Researcher: A lone phenylalanine stands among the aliphatic and polar residues of this largely helical site on a BMERB domain-containing protein.

The target's sequence is: MLLYGNNKEEEEAMMQEWFTLVNKKNALIRRQNQLSLLDKEHDLERRFELLNRELRAMLAIEDWQKTEAQKRREQLLLDELVILVNKRDALVRDLDAQEKEAEEEEEHFERTLEQNKGKMVKKEDNAKRVEGRGKRKRIHKIR

The starting minibinder, 63 residues long, is: SVIDRLREAVRALFRSGYTSRGKWSAIRVILAALDIVEENEPDNEEVRELKRYLEAVLENAPQ

Backbone model:
């Protein structure tokens, strides 16, 4: 689909629209990833709650009353606790890495748009950027 | 031992020095387990020291 005539202004407008669409797509992908990580965090919280109930019940049995199967179960529950702590730590690191990468990508796109024209980015990108006061650029908030 | 495993969990929780809100749920599970161990071993100073540390961490936690 190609139009004849004053094509330079139309080509620049199409380029600006394309950059805007790329930024919107990237923002949606980041939100989908964030929601996936929050869902994983909720699952870990649920697993901690279940572990707490089972571990407390097992520990409440005095050691001389425990069968070998109960002692084995107790150890497995304690091992699971360490595993869950390590999984949570890995998840938090993944979330922080994802946030840092998204900030770097957004800065790169903003520089590219300013080199070309910059006009359309200012209006729509302001609506995209949430003013939450996180530590850095306000795109690093909890949601 | 139970205490050794709980201490390992605490070490894992703070290994990287990174803090997050999700950490508080893990600390509460460990404290609940320590409460039960203390009922069974009331003279165990290791348990009391570990509880004191974790309680101080929770007291300084953001809401």
């Amino acid at each position: 689909m190609l139009l004849y005539g004053n094509n330079k202004e139309e080509e620049e407008a199409m380029m600006q629209e394309w950059f805007t669409l790329v930024n919107k797509k990237n923002a949606l992908i980041r939100r989908q990833n964030q929601l996936s990580l929050l869902d994983k965090e909720h699952d870990l919280e649920r697993r901690f709650e279940l572990l707490n109930r089972e571990l407390r019940a097992m520990l409440a049995i005095e050691d001389w009353q425990k069968t070998e199967a109960q002692k084995r179960r107790e150890q497995l529950l304690l091992d699971e606790l360490v595993i869950l702590v390590n999984k949570r730590d890995a998840l938090v690191r993944d979330l922080d890495a994802q946030e840092k990468e998204a900030e770097e990508e957004e800065e790169h796109f903003e520089r590219t748009l300013e080199q070309n024209k910059g006009k359309m980015v200012k209006k729509e990108d302001n609506a995209k950027r949430v003013e939450g006061r996180g530590k850095r650029k306000r795109i690093h908030k909890i949601r | 031992s139970v205490i050794d495993r709980l201490r390992e969990a605490v070490r894992a929780l703070f290994r990287s020095g990174y803090t997050s809100r999700g950490k508080w749920s893990a600390i509460r599970v460990i404290l609940a387990a320590l409460d039960i161990v203390e009922e069974n071993e009331p003279d165990n100073e290791e348990v009391r020291e570990l509880k004191r540390y974790l309680e101080a961490v929770l007291e300084n936690a953001p809401q």

How are its variants judged?

Modeller: All structures and binding changes here are computed, and none is measured in the lab. Each variant is built on the best design so far, the reference, and compared with it. Replacements are always in the binder.

Researcher: Is R5Y predicted to be a poorer binder than the starting design?

Modeller: Yes, far poorer. In the binder's first helix, R5 lies against target L78 and forms a salt bridge with D79. Tyrosine yields no reliable pose, so I can only infer that its rigid ring fits badly here.

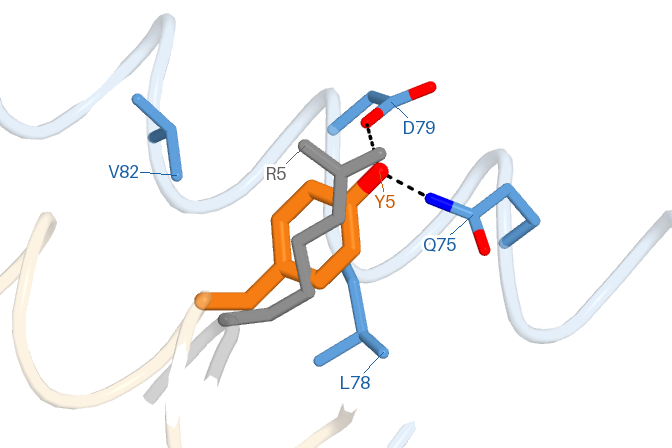
R5Y near target L78 and D79, with the old side chain gray, the new one orange and target residues blue. In every panel, a dashed line is a polar contact in that particular model; a bond that most other predictions lack is treated as absent in the text.

Researcher: Does A32S make the modelled binder stick better?

Modeller: Yes, predicted binding improves. In the second helix, A32 simply rests against target R56. Serine keeps that contact and hydrogen-bonds to N52 and R56, so a small hydroxyl seems to suit these polar neighbours. Binder E8 also gains contact with target V82. This becomes the reference.

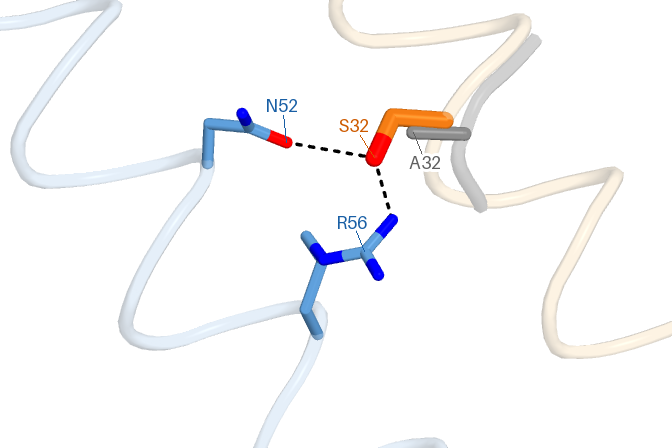
A32S with target N52 and R56.

Researcher: Does Y18R lose predicted affinity?

Modeller: No, it is predicted to gain. In the reference, loop residue Y18 only grazes target D89 and R93. Arginine lies along V92 and D96 and forms a salt bridge with D96. Fuller contact with that patch probably helps, and Y18R is carried forward.

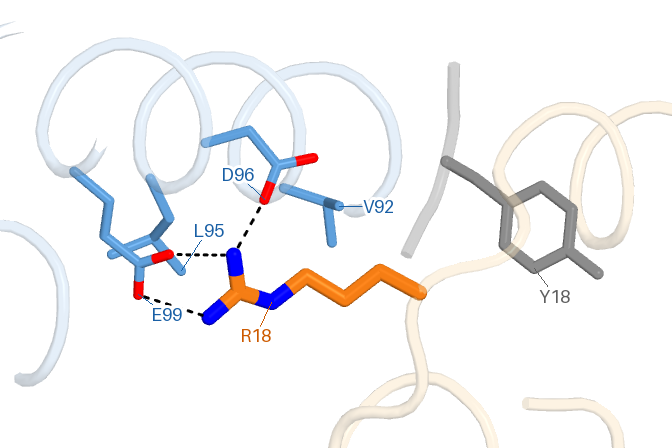
Y18R near target V92 and D96, with the old binder laid onto the new pose.

Researcher: How does S32R stack up against the reference?

Modeller: Far behind in predicted binding. Serine's hydrogen bonds to target N52 and R56 give way to a model with no trustworthy pose. A long, positive side chain may crowd this spot and repel R56.

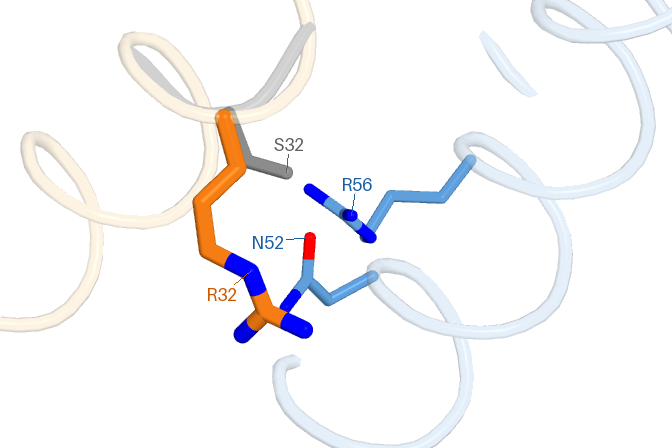
S32R beside target N52 and R56, with the variant laid onto the earlier pose.

Researcher: Is R5I+E8Y+A26W expected to be a poorer binder?

Modeller: No, it is predicted to be about equivalent. I5 keeps target L78 but loses the D79 salt bridge, while Y8 keeps V82 and adds a hydrogen bond to N86. Where A26 touches just F48, tryptophan also reaches L44, E45, L84, V85 and R88. The pose shifts, however, and binder A9 and L13 lose target L81 and V85. Gains and losses may cancel, and the reference stands.

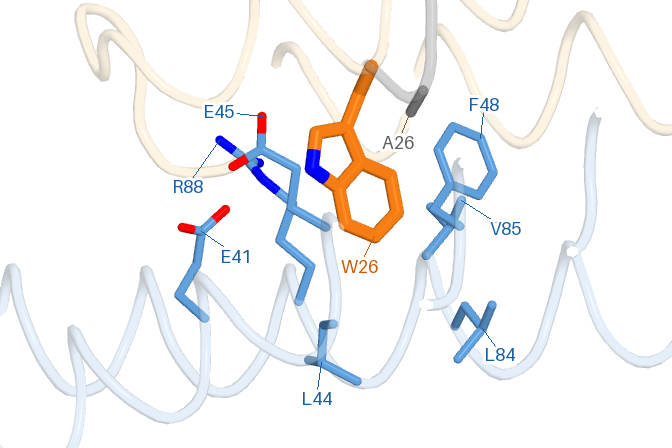
A26W among target L44, E45, F48, L84, V85 and R88.

Researcher: Would A9Q improve modelled binding?

Modeller: No, it makes predicted binding much worse. A9, in the first helix, sits against target L81, and glutamine leaves the pose uncertain. The likely trouble is a larger side chain, polar as well, in a tight hydrophobic space.

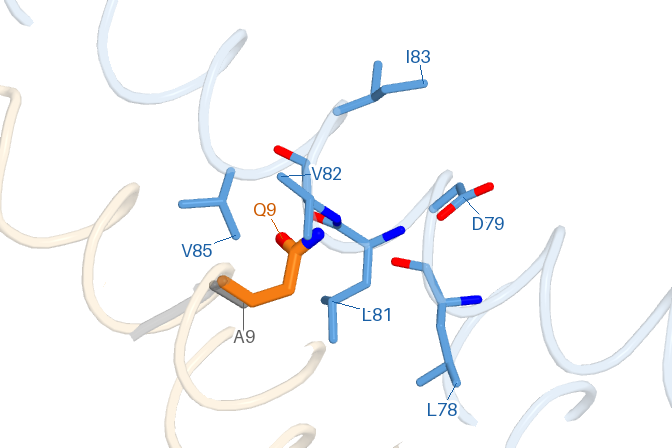
A9Q near target L81, V82 and V85, with the variant laid onto the earlier pose.

Researcher: Does R15Q+R28Y+N40R give up predicted affinity?

Modeller: Yes, the prediction is a loss. In the binder's loop, Q15 drops arginine's hydrogen bond to target N86 and salt bridge with D89. Position 28 makes no lasting contact either way. N40, in the second helix, only brushes target L59, whereas R40 lies on L59 and L78, pairs with E74 and hydrogen-bonds to Q75. The pose is different too, so no single replacement can be blamed.

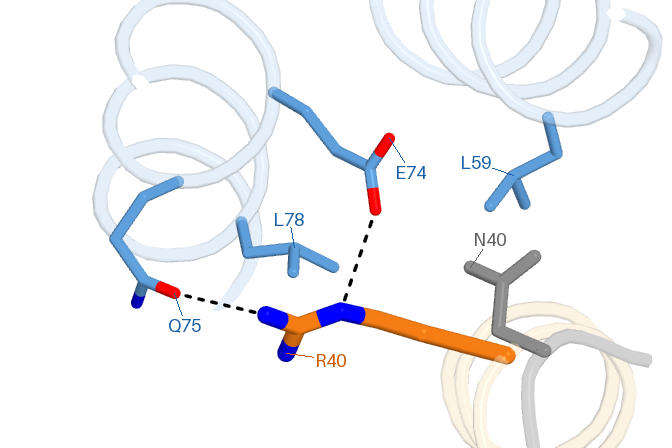
N40R with target L59, E74, Q75 and L78, with the old binder laid onto the new pose.

Researcher: Where does L6M stand against the reference?

Modeller: Far behind in the prediction. L6, in the first helix, skims target L78 and L81. Methionine settles against L81, while binder R15 loses its hydrogen bond to target N86. These modest changes don't explain so large a drop.

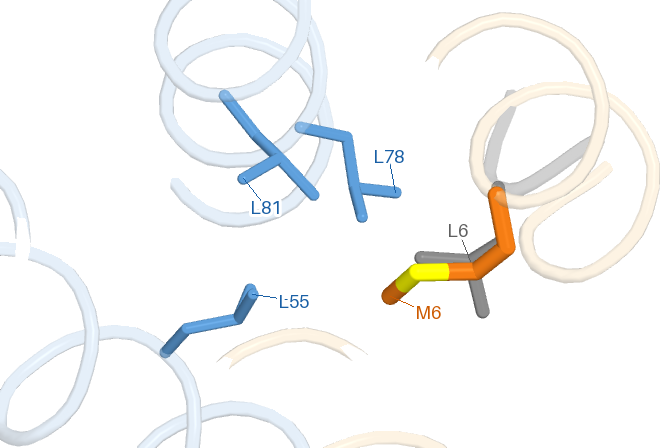
L6M near target L55, L78 and L81.

Researcher: Is W24F a poorer binder in the model?

Modeller: No, its predicted binding is about the same. Neither ring at this second-helix position keeps contact with the target, which is presumably why. W24 stays.

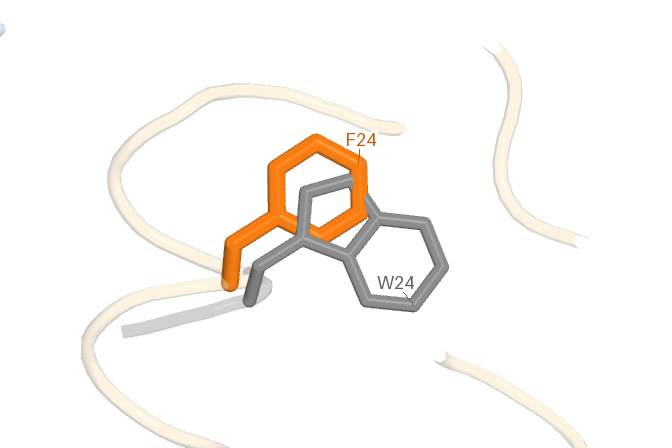
W24F, with no target residue close enough to be drawn.

Researcher: Should we expect A12I+K23S+N40K to stick better?

Modeller: Yes, predicted binding improves. All three original residues make only glancing contact. In the first helix, I12 now fills in against target V85 and N86. In the second, S23 hydrogen-bonds to target R88, where lysine offered a like charge. K40 hydrogen-bonds to the backbone of target L59 and I61 and forms a salt bridge with D63, despite the nearby positive K66. The credit can't be divided, and all three enter the reference.

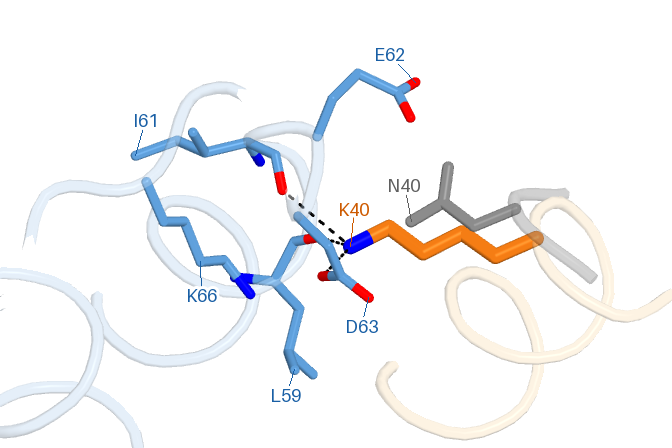
N40K with target L59, I61, D63 and K66.

Researcher: Does R5K+R18I+I36L cost predicted affinity?

Modeller: No, predicted affinity is roughly preserved. K5 keeps arginine's contact with target L78 and its salt bridge with D79. L36, like isoleucine, lies on target R56 and L59. I18 still covers V92 and D96 without the salt bridge, hinting that contact there matters more than charge, though the other replacements could mask a loss. The reference is unchanged.

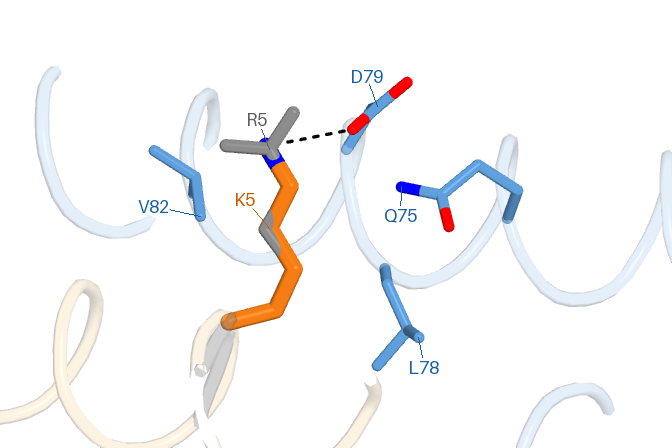
R5K near target L78 and D79.

Researcher: How does S25A compare with the reference?

Modeller: Roughly level in predicted binding. In the second helix, S25 hydrogen-bonds to target E45 and touches F48. Alanine rests against both, and binder V29 gains contact with target L81. The hydrogen bond looks dispensable, but S25 stays.

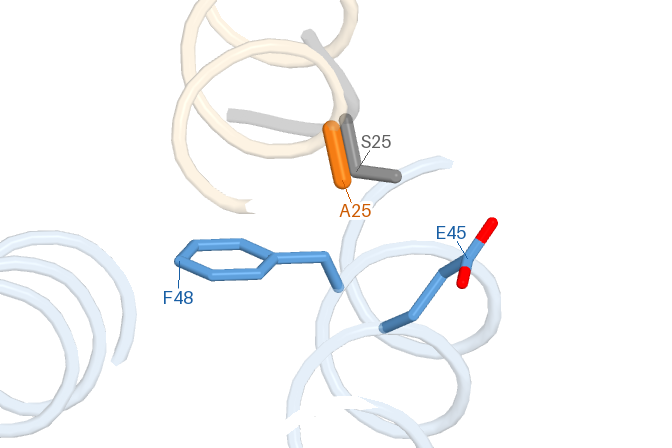
S25A with target E45 and F48.

Researcher: Is A9L predicted to be a poorer binder?

Modeller: Yes, poorer. Leucine extends alanine's contact with target L81 to V82, and binder R5 and V29 gain contacts. But binder V2 loses target L78, and I12 loses N86. Even a hydrophobic side chain may disturb the helix's seating when it is this large.

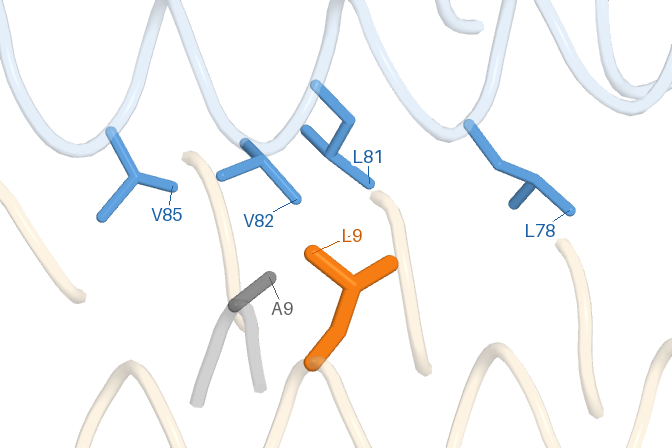
A9L among target L78, L81, V82 and V85.

Researcher: Does V2K strengthen modelled binding?

Modeller: No, predicted binding stays roughly where it is. At the start of the first helix, valine lies on target L59 and L78. Lysine instead forms salt bridges with D63 and E74, close to the like-charged K66, while binder L6 picks up L78. This looks like an even trade, and V2 stays.

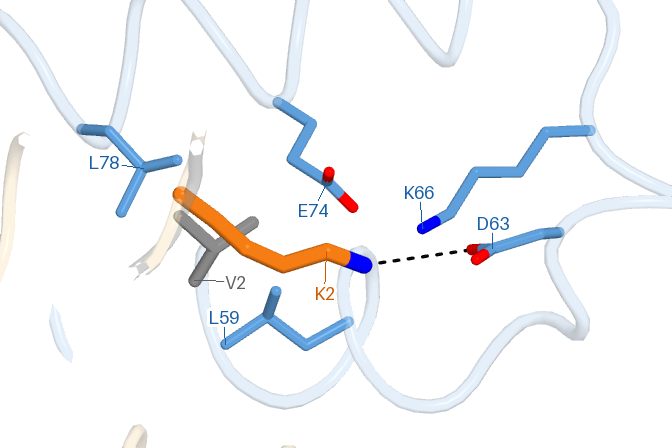
V2K near target L59, D63, K66, E74 and L78.

Researcher: Does I12A+R21D+S32P lose affinity in the prediction?

Modeller: Yes, predicted affinity falls. A12 keeps target V85 but loses N86. In the loop, R21's backbone hydrogen bond to target R88 goes, and aspartate brings a negative charge near E45. P32 still touches target R56 but lacks serine's hydrogen bonds to it and N52, and proline can distort a helix. Any of these could contribute.

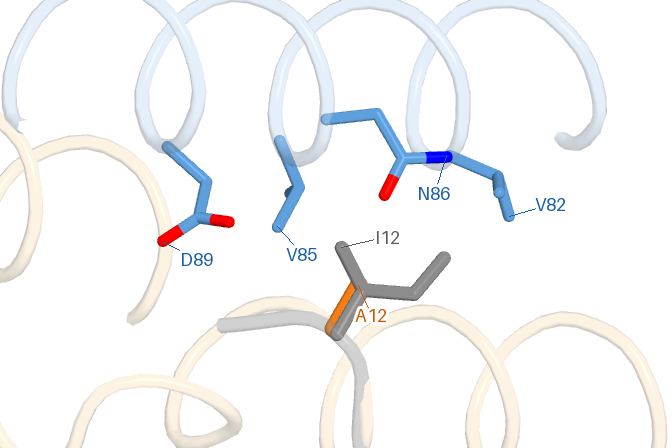
I12A near target V82, V85, N86 and D89.

Researcher: And how does A9M measure up?

Modeller: Behind the reference in predicted binding. Methionine reaches beyond alanine's partner, target L81, to L78, V82 and V85. Yet binder S25 comes off target F48, and S32 no longer rests on R56, although it keeps its hydrogen bonds. Extra bulk here seems to loosen the second helix's fit.

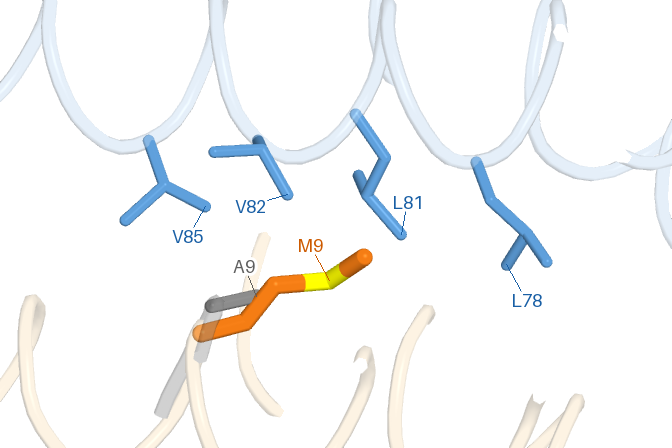
A9M among target L78, L81, V82 and V85.

Researcher: Which design is best overall?

Modeller: The one carrying A12I+Y18R+K23S+A32S+N40K. It is predicted to bind far better than the start, and its interface is modelled with confidence.

Its sequence is: SVIDRLREAVRILFRSGRTSRGSWSAIRVILSALDIVEEKEPDNEEVRELKRYLEAVLENAPQ

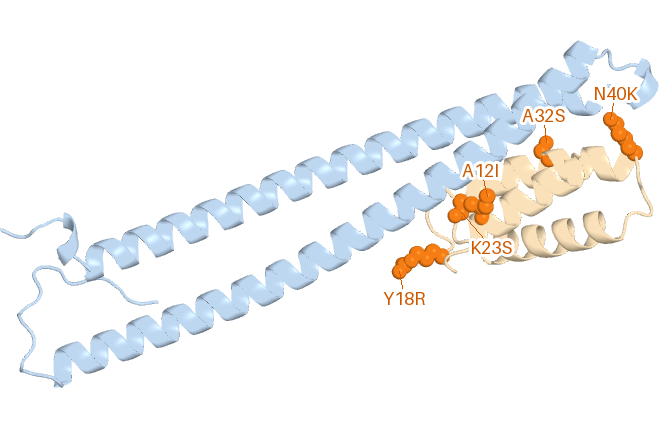
The final complex, with the target pale blue, the binder pale orange and side chains that differ from the start as orange spheres.

Researcher: What does this target want from a binder?

Modeller: The predictions favor a close hydrophobic fit edged by polar contacts. Binder V2, A9, I12, L13, A26, V29, I30 and I36 cover target F48, L59, L78, L81 and V85. The clearest preferences are alanine at binder position 9, serine at 32 facing target N52 and R56, and a side chain at 18, such as arginine, that reaches target V92 and D96.

They also favor I12, S23 and K40 as a set, with K40 meeting the target's backbone and D63. Arginine or lysine at binder position 5 pairs with target D79, and R15 with D89, though neither salt bridge is shown to be essential. Positions 2, 24 and 25 tolerate the replacements tried. The predictions argue against larger side chains at 9, tyrosine at 5, methionine at 6 and arginine at 32.